A histidine that carries a phosphoryl group during sugar uptake sits in a loop of the target, the bacterial phosphocarrier protein HPr. Together with the neighbouring helices, it forms the site addressed by a 66-residue minibinder. All structures and binding outcomes here come from computation, and none has been measured.

The target's sequence is: MVETTVTVRHEVGLHARPAAIFVKTAQGFDSSITLTNLTRGSDPVDAKSIIAVFKIAIAKDHEVRIQADGPDEEAALQSLKGLIESNFGE

The binder starts as: SVSPAAILRLFKIALKIAIKNGRLLTKDEFREVARRNMSPEAADDVMAAFDDIRKDARKEIEKMKQ

Predicted complex (target, then binder):
Amino acid sequence: MVETTVTVRHEVGLHARPAAIFVKTAQGFDSSITLTNLTRGSDPVDAKSIIAVFKIAIAKDHEVRIQADGPDEEAALQSLKGLIESNFGE
Amino acid sequence: SVSPAAILRLFKIALKIAIKNGRLLTKDEFREVARRNMSPEAADDVMAAFDDIRKDARKEIEKMKQ
Repeated sequence: MVETTVTVRHEVGLHARPAAIFVKTAQGFDSSITLTNLTRGSDPVDAKSIIAVFKIAIAKDHEVRIQADGPDEEAALQSLKGLIESNFGE
Repeated sequence: SVSPAAILRLFKIALKIAIKNGRLLTKDEFREVARRNMSPEAADDVMAAFDDIRKDARKEIEKMKQ
């Protein structure tokens, strides 16, 4: 199991388009992946469920924790961290 | 852009319709529900998430059958 903390810089937070990109990316890995909104103090949610990701209400400048546990956990963590850091390719 | 709260409300509405009809909404049906409940711009934005929203709706309906 690996984890990292990253700040979401997207101006409107993790709304429909960036959330869809993130969730589809997470679904491409075999590992279990969770996302936590540290700024709001949320419980961890399944990063492969878009409704669960919306429920933790990630906004601009929120700090989030990504946890990955599985055969491809390092690749998953780095891919998802990179996606957030690249502002979802925008 | 559309808020997470607005998307969650839309999901509940669409899920109720799917349960009543006994099947998931098509993409066009979901778009119509979205356009009746938000601006055309917000409805188009939420459509970027349609495939994932449908996956979660399918999971919710399957839980109800158990």

Each trial makes substitutions in the binder, beginning from the best design so far, and is judged against that design.

What does p.Pro4Trp + p.Leu8Val + p.Ala48Arg do across helices 1 and 3? Predicted binding is much weaker, and no reliable pose emerges. In the starting design, Pro4 rests on target Phe54, Leu8 on target Ile51, Phe54 and Lys55, and Ala48 on target Arg17. Disturbed packing or repulsion between arginines could be responsible, but the three effects cannot be separated.

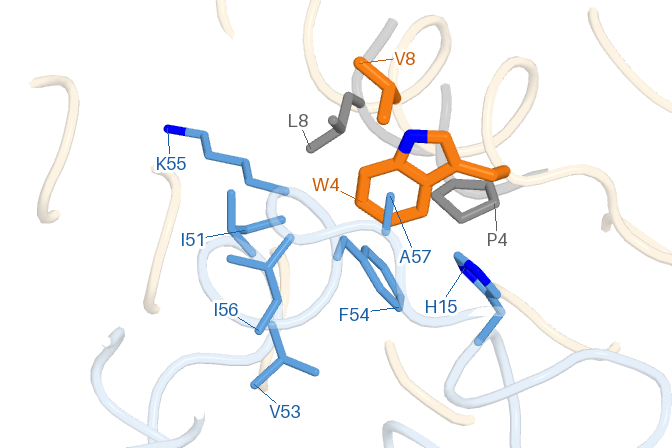
The substitutions p.Pro4Trp + p.Leu8Val appear near target His15, Ile51, Phe54 and Lys55, with old side chains gray, new ones orange and target residues blue. Throughout, dashed lines are the polar contacts of just the one model drawn; the description keeps to bonds found in a majority of the models.

How does p.Phe11Met fare in helix 1? It is predicted to be strongly deleterious. Phe11 lies against target Ile51, whereas the methionine variant cannot be placed with confidence. Both side chains are hydrophobic, so the breadth and rigidity of the ring may be what matters.

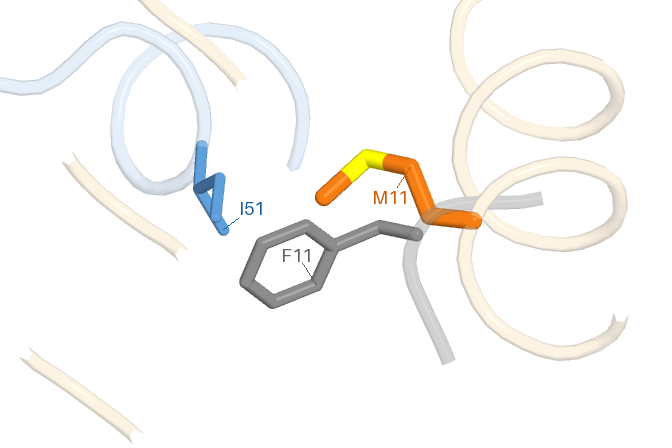
The substitution p.Phe11Met is shown beside target Ile51.

What follows from p.Ala49Trp in helix 3? The modelled interaction gets much weaker. Ala49 only grazes target Ala16, Ala20 and Ile50, and with tryptophan the pose becomes uncertain. The double ring probably needs more room than this part of the interface offers.

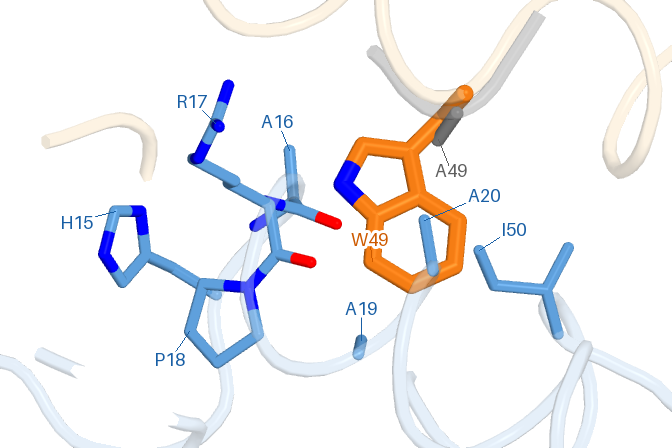
The p.Ala49Trp variant is overlaid on the earlier pose, near target Ala16, Ala20 and Ile50.

How does the design respond to p.Ile7Gln in helix 1? The substitution is expected to reduce affinity sharply. Ile7 nestles against target Ala16 and Phe54, and the variant has no dependable pose. A polar amide is likely a poor partner for these nonpolar side chains, which cannot replace its hydrogen bonds to water.

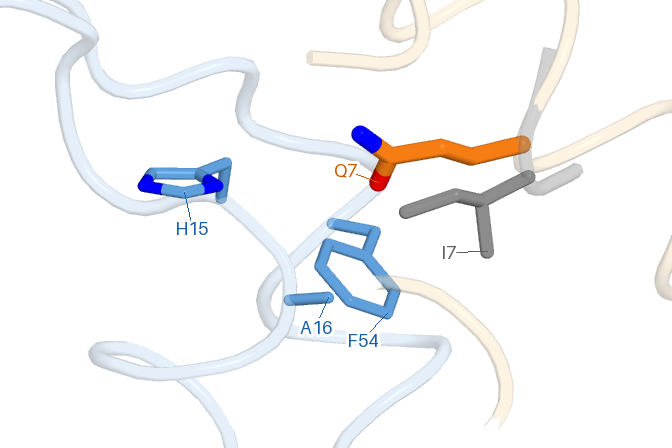
The p.Ile7Gln variant is superimposed on the earlier pose, with target His15, Ala16 and Phe54.

What is the effect of p.Asp45Ser in helix 3? It is predicted to be very harmful. Asp45 forms a hydrogen bond with target His15, while the serine variant finds no convincing placement. Serine can also form hydrogen bonds, but it may lack the reach or charge needed here.

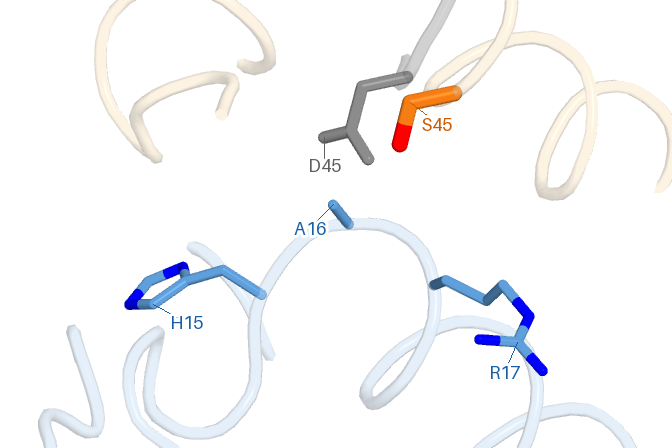
The substitution p.Asp45Ser is drawn with target His15, Ala16 and Arg17.

What happens with p.Asp56Asn, further along helix 3? Predicted binding is far weaker, with no trustworthy pose. Asp56 touches target Ser49 and Ile51, and forms hydrogen bonds to target Ser49 and the backbone of target Ile50 and Ile51. Backbone NH groups suit a charged carboxylate with two acceptor oxygens. Asparagine keeps the shape but loses the charge and one acceptor, which plausibly undoes this network.

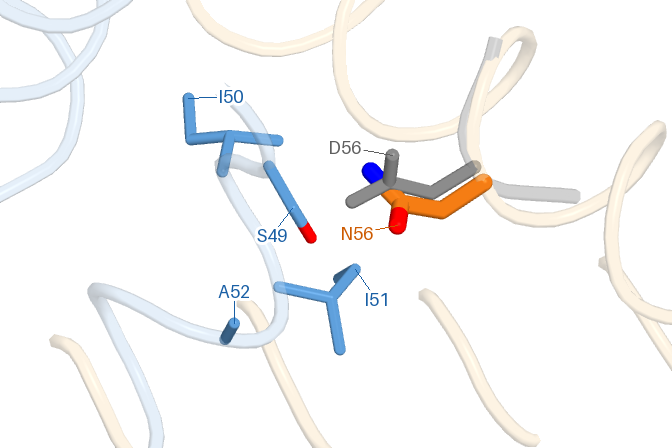
The p.Asp56Asn variant is laid over the earlier pose, beside target Ser49, Ile50 and Ile51.

How does p.Ala48Val fare in helix 3? The modelled interaction gets much stronger, and this becomes the best design so far. Alanine leans on target Arg17 alone, whereas valine keeps that contact and also reaches target Ala16. Its two extra methyl groups probably bury more nonpolar surface without crowding the site.

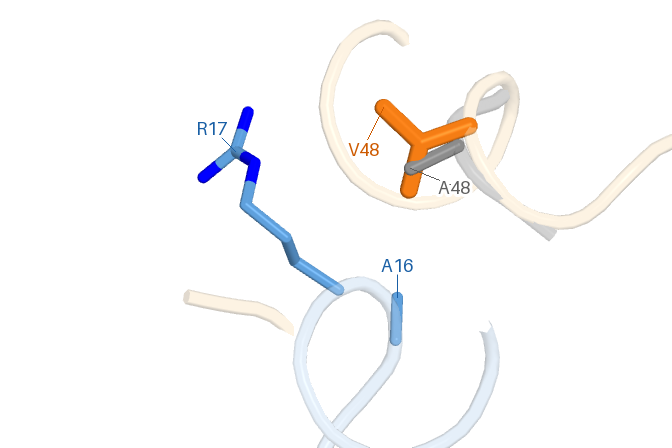
The substitution p.Ala48Val is shown against target Ala16 and Arg17.

What does p.Ser3Leu do in the binder's opening loop? It is expected to reduce affinity greatly. Ser3 just brushes target His15, yet the leucine variant cannot be positioned reliably. So faint a contact does not explain so large an effect.

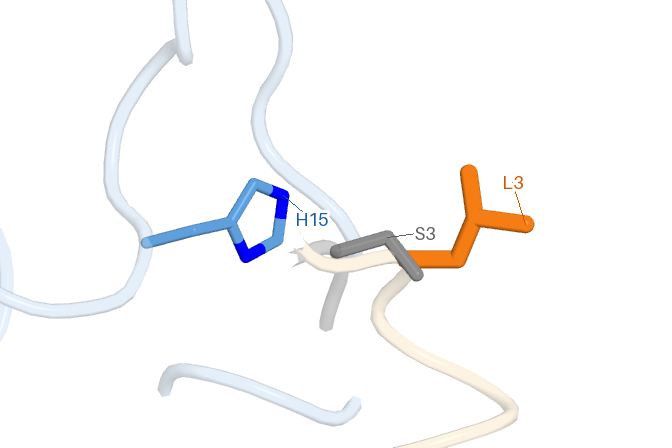
The substitution p.Ser3Leu appears next to target His15.

What comes of p.Asp56Ala in helix 3? It is predicted to be highly deleterious. Alanine still touches target Ile51, but the hydrogen bonds to target Ser49 and the backbone of target Ile50 and Ile51 disappear. Together with the asparagine result, this suggests that the carboxylate itself is the valuable feature.

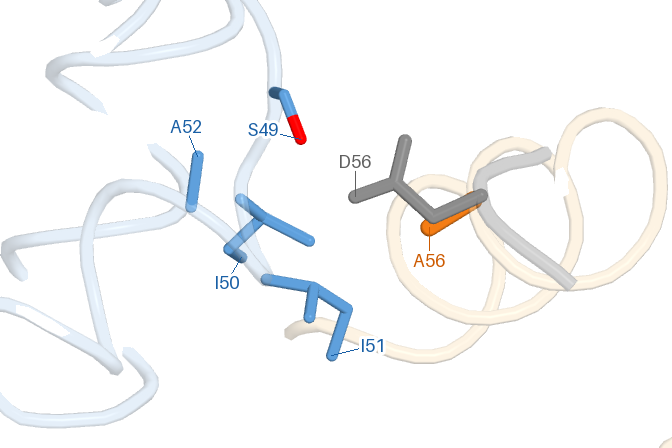
The substitution p.Asp56Ala is drawn beside target Ser49, Ile50 and Ile51.

How does p.Pro4Glu + p.Phe11Leu + p.Asp52Ser play out in helices 1 and 3? Predicted binding is much weaker, and the pose is unresolved. Beforehand, Pro4 contacts target His15 and Phe54, and Phe11 contacts target Ile51. Asp52 makes a salt bridge with target Lys24, hydrogen bonds to target Gln27 and rests on target Ile50. Disrupting any of these could contribute.

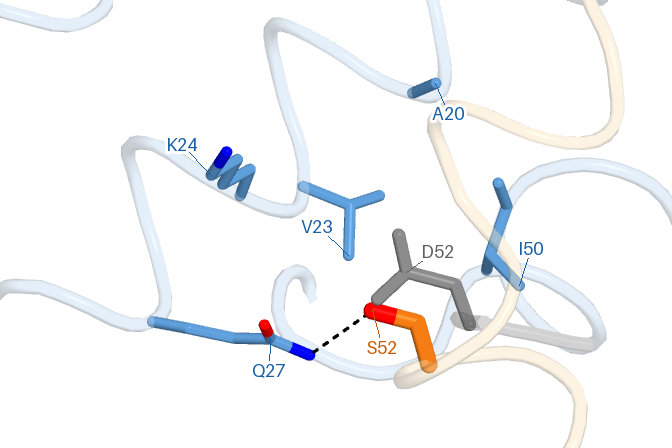
The p.Asp52Ser substitution is shown with target Lys24, Gln27 and Ile50.

What is the result of p.Asp52Lys in helix 3? The modelled interaction gets far weaker, leaving no credible pose. A positive side chain replaces the acid that pairs with target Lys24 and hydrogen bonds to target Gln27. Repulsion between the two lysines is a reasonable explanation, though it does not show that an acid is required.

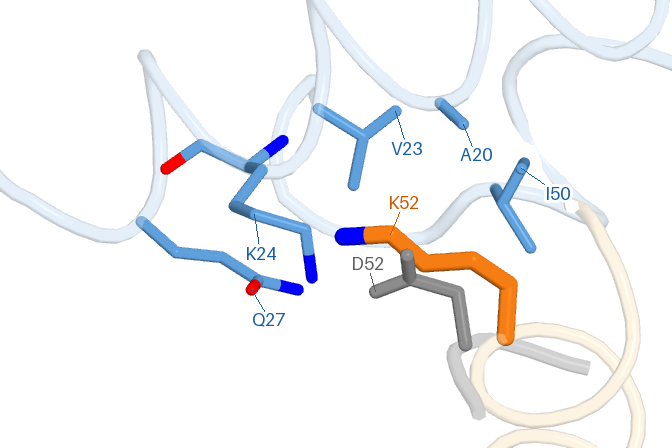
The p.Asp52Lys variant is overlaid on the earlier pose, near target Lys24, Gln27 and Ile50.

What happens with p.Leu8Ala in helix 1? It is predicted to be very harmful. Leucine spans target Ile51, Phe54 and Lys55, while alanine keeps no lasting contact with the target. The hydrogen bond from binder Asp52 to target Gln27 also goes, suggesting that Leu8 helps seat the wider interface.

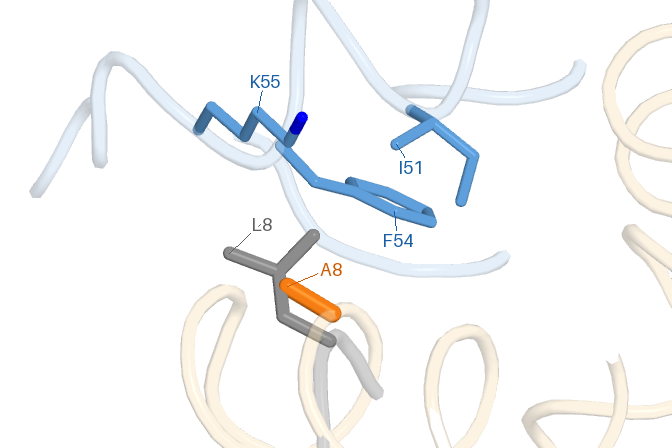
The substitution p.Leu8Ala appears with target Ile51, Phe54 and Lys55.

How does the design respond to p.Val2Ala in the opening loop? The substitution is expected to enhance affinity and is carried forward alongside Val48. Both residues form a hydrogen bond to target His15 through their backbone, so the contacts leave the gain unexplained.

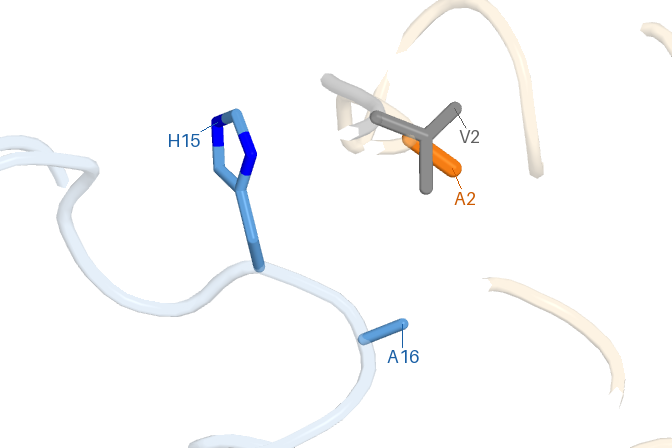
The substitution p.Val2Ala is shown near target His15 and Ala16.

What does p.Ser3Asp + p.Asp52Trp + p.Asp56Glu do in the opening loop and helix 3? Predicted binding is much weaker, and the binder's placement is uncertain. Ser3 only skims target His15, but Asp52 engages target Lys24, Gln27 and Ile50, and Asp56 bonds to target Ser49 and the adjoining backbone. Tryptophan may be too bulky, or glutamate too long for those bonds; the trial isolates neither.

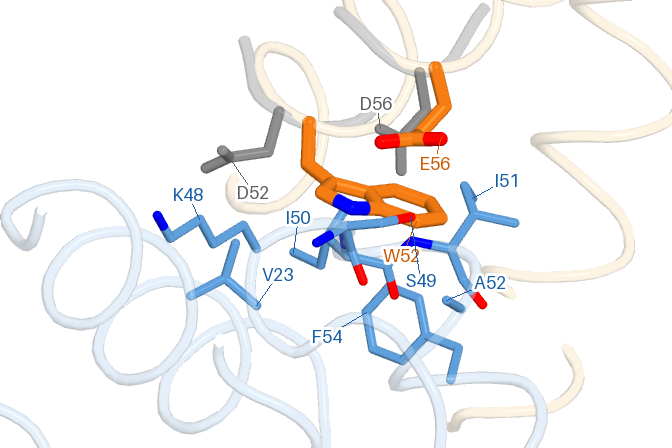
The substitutions p.Asp52Trp + p.Asp56Glu are superimposed on the earlier pose, near target Val23, Ser49, Ile50 and Ile51.

What follows from p.Met47Gln + p.Ala49Leu + p.Asp52Leu, all in helix 3? The set is predicted to be beneficial, and all three join the best design so far. Leu49 fits against target Ala16, Ala20, Ile50 and Phe54, where alanine made only glancing contact. Leu52 gives up the salt bridge and hydrogen bond to lie against target Ala20, Val23, Lys24 and Ile50. Binder Val48 trades target Arg17 for Ala20, and position 47 has no persistent contact before or after. Broader hydrophobic coverage probably outweighs the lost polar bonds, although no single substitution can claim the credit.

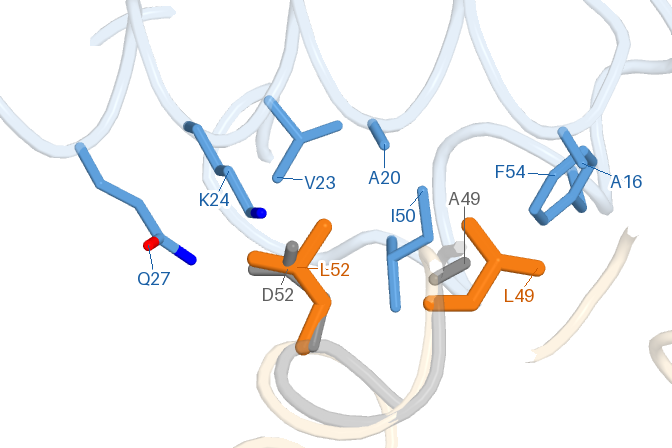
The substitutions p.Ala49Leu + p.Asp52Leu are drawn with target Ala16, Ala20, Val23, Lys24, Ile50 and Phe54.

How does p.Leu8Met + p.Leu49Ile + p.Leu52His fare in helices 1 and 3? The modelled interaction gets much weaker. Met8 loses target Phe54, and both Ile49 and binder Val48 lose target Ala20. His52 keeps leucine's neighbours and adds a hydrogen bond to the backbone of target Ala20, while binder Ile53 gains target Ile51. These additions apparently fail to offset a poorer fit, though the cause could lie with any of the substitutions.

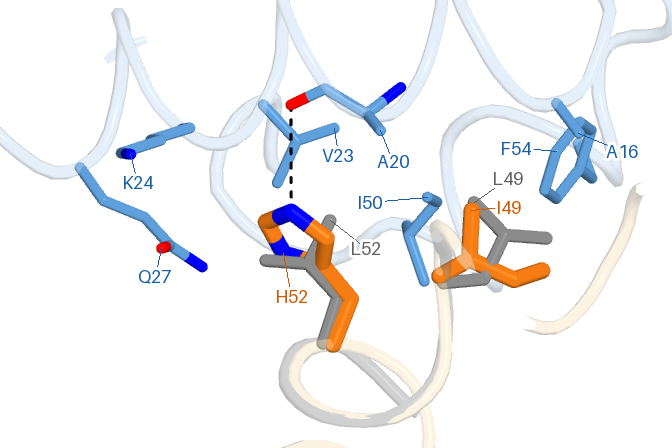
The substitutions p.Leu49Ile + p.Leu52His appear among target Ala16, Ala20, Val23, Lys24, Ile50 and Phe54.

What is the effect of p.Lys55His in helix 3? It is predicted to be neutral and is not kept. The binder's lysine hardly reaches target Gln27, and histidine merely grazes target Gln27 and Lys48. This position seems too peripheral for the exchange to matter.

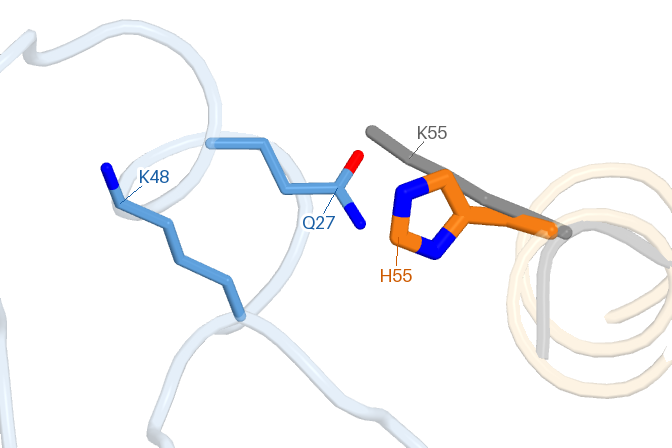
The substitution p.Lys55His is shown beside target Gln27 and Lys48.

What comes of p.Leu49Phe in helix 3? It is expected to reduce affinity substantially. The ring meets the same target residues as leucine: Ala16, Ala20, Ile50 and Phe54. However, binder Pro4 loses target Phe54 and binder Val48 loses target Ala16, even as binder Lys59 gains a salt bridge with target Asp46. The larger side chain may push its neighbours off the surface, consistent with the earlier tryptophan result.

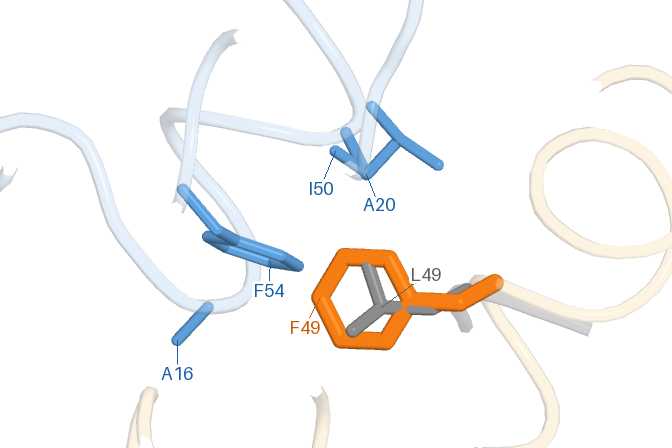
The substitution p.Leu49Phe is drawn against target Ala16, Ala20, Ile50 and Phe54.

What happens with p.Val48Asp + p.Leu49Ala + p.Lys59Glu in helix 3? Predicted binding is weaker. Asp48 rests on target Arg17 instead of Ala16 and Ala20, and Ala49 loses target Phe54 while only brushing target Ala16, Ala20 and Ile50. Neither residue at position 59 holds a steady contact. Reduced hydrophobic packing is the likeliest cause, but its share at each position is unknown.

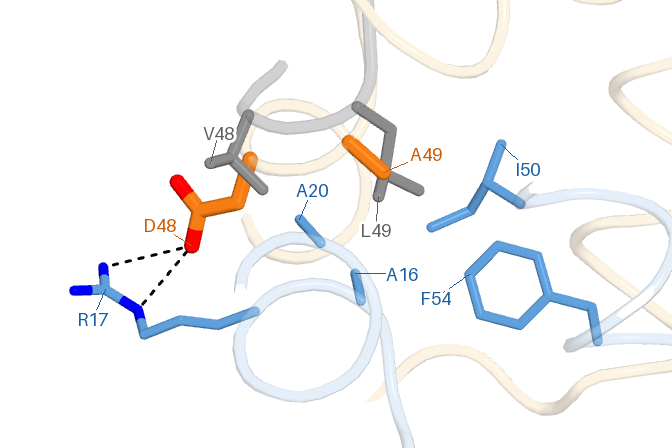
The substitutions p.Val48Asp + p.Leu49Ala appear with target Ala16, Arg17, Ala20, Ile50 and Phe54.

The best design overall carries p.Val2Ala + p.Met47Gln + p.Ala48Val + p.Ala49Leu + p.Asp52Leu. Its predicted binding is much stronger than that of the starting design, and its interface is modelled with confidence.

Its sequence is: SASPAAILRLFKIALKIAIKNGRLLTKDEFREVARRNMSPEAADDVQVLFDLIRKDARKEIEKMKQ

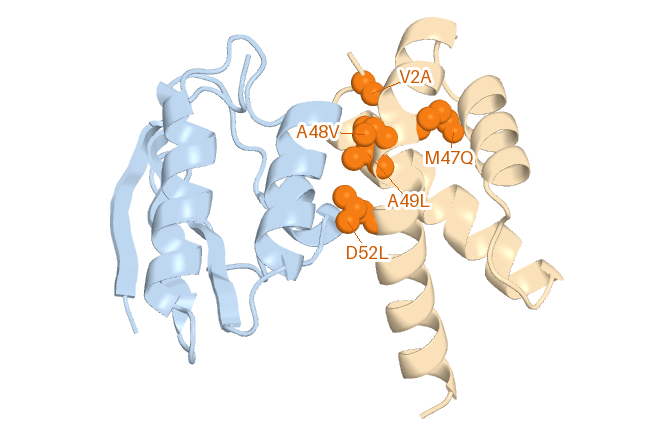
The whole final complex shows the target in pale blue and the binder in pale orange, with side chains that differ from the start as orange spheres.

Against this target, the predictions favor a closely fitted hydrophobic face with polar anchors at its ends. On binder helix 1, Pro4, Ile7, Leu8 and the aromatic Phe11 together cover target Ile51 and Phe54. On helix 3, the favored side chains are aliphatic and moderate in size: valine at 48 and leucines at 49 and 52, spread over target Ala16, Ala20, Val23 and Ile50. At one end, binder Asp56 supplies a short carboxylate for target Ser49 and the neighbouring backbone. At the other, binder Ser1 hydrogen bonds to target His15, and small residues are preferred at binder positions 2 and 3. Binder Asp45 is also favored over serine, although its initial bond to target His15 is not among the final contacts.

The predictions argue against aromatic bulk at binder position 49, lysine at 52, a polar side chain at 7, trimming Leu8, giving up the ring at 11 and removing the charge at 56.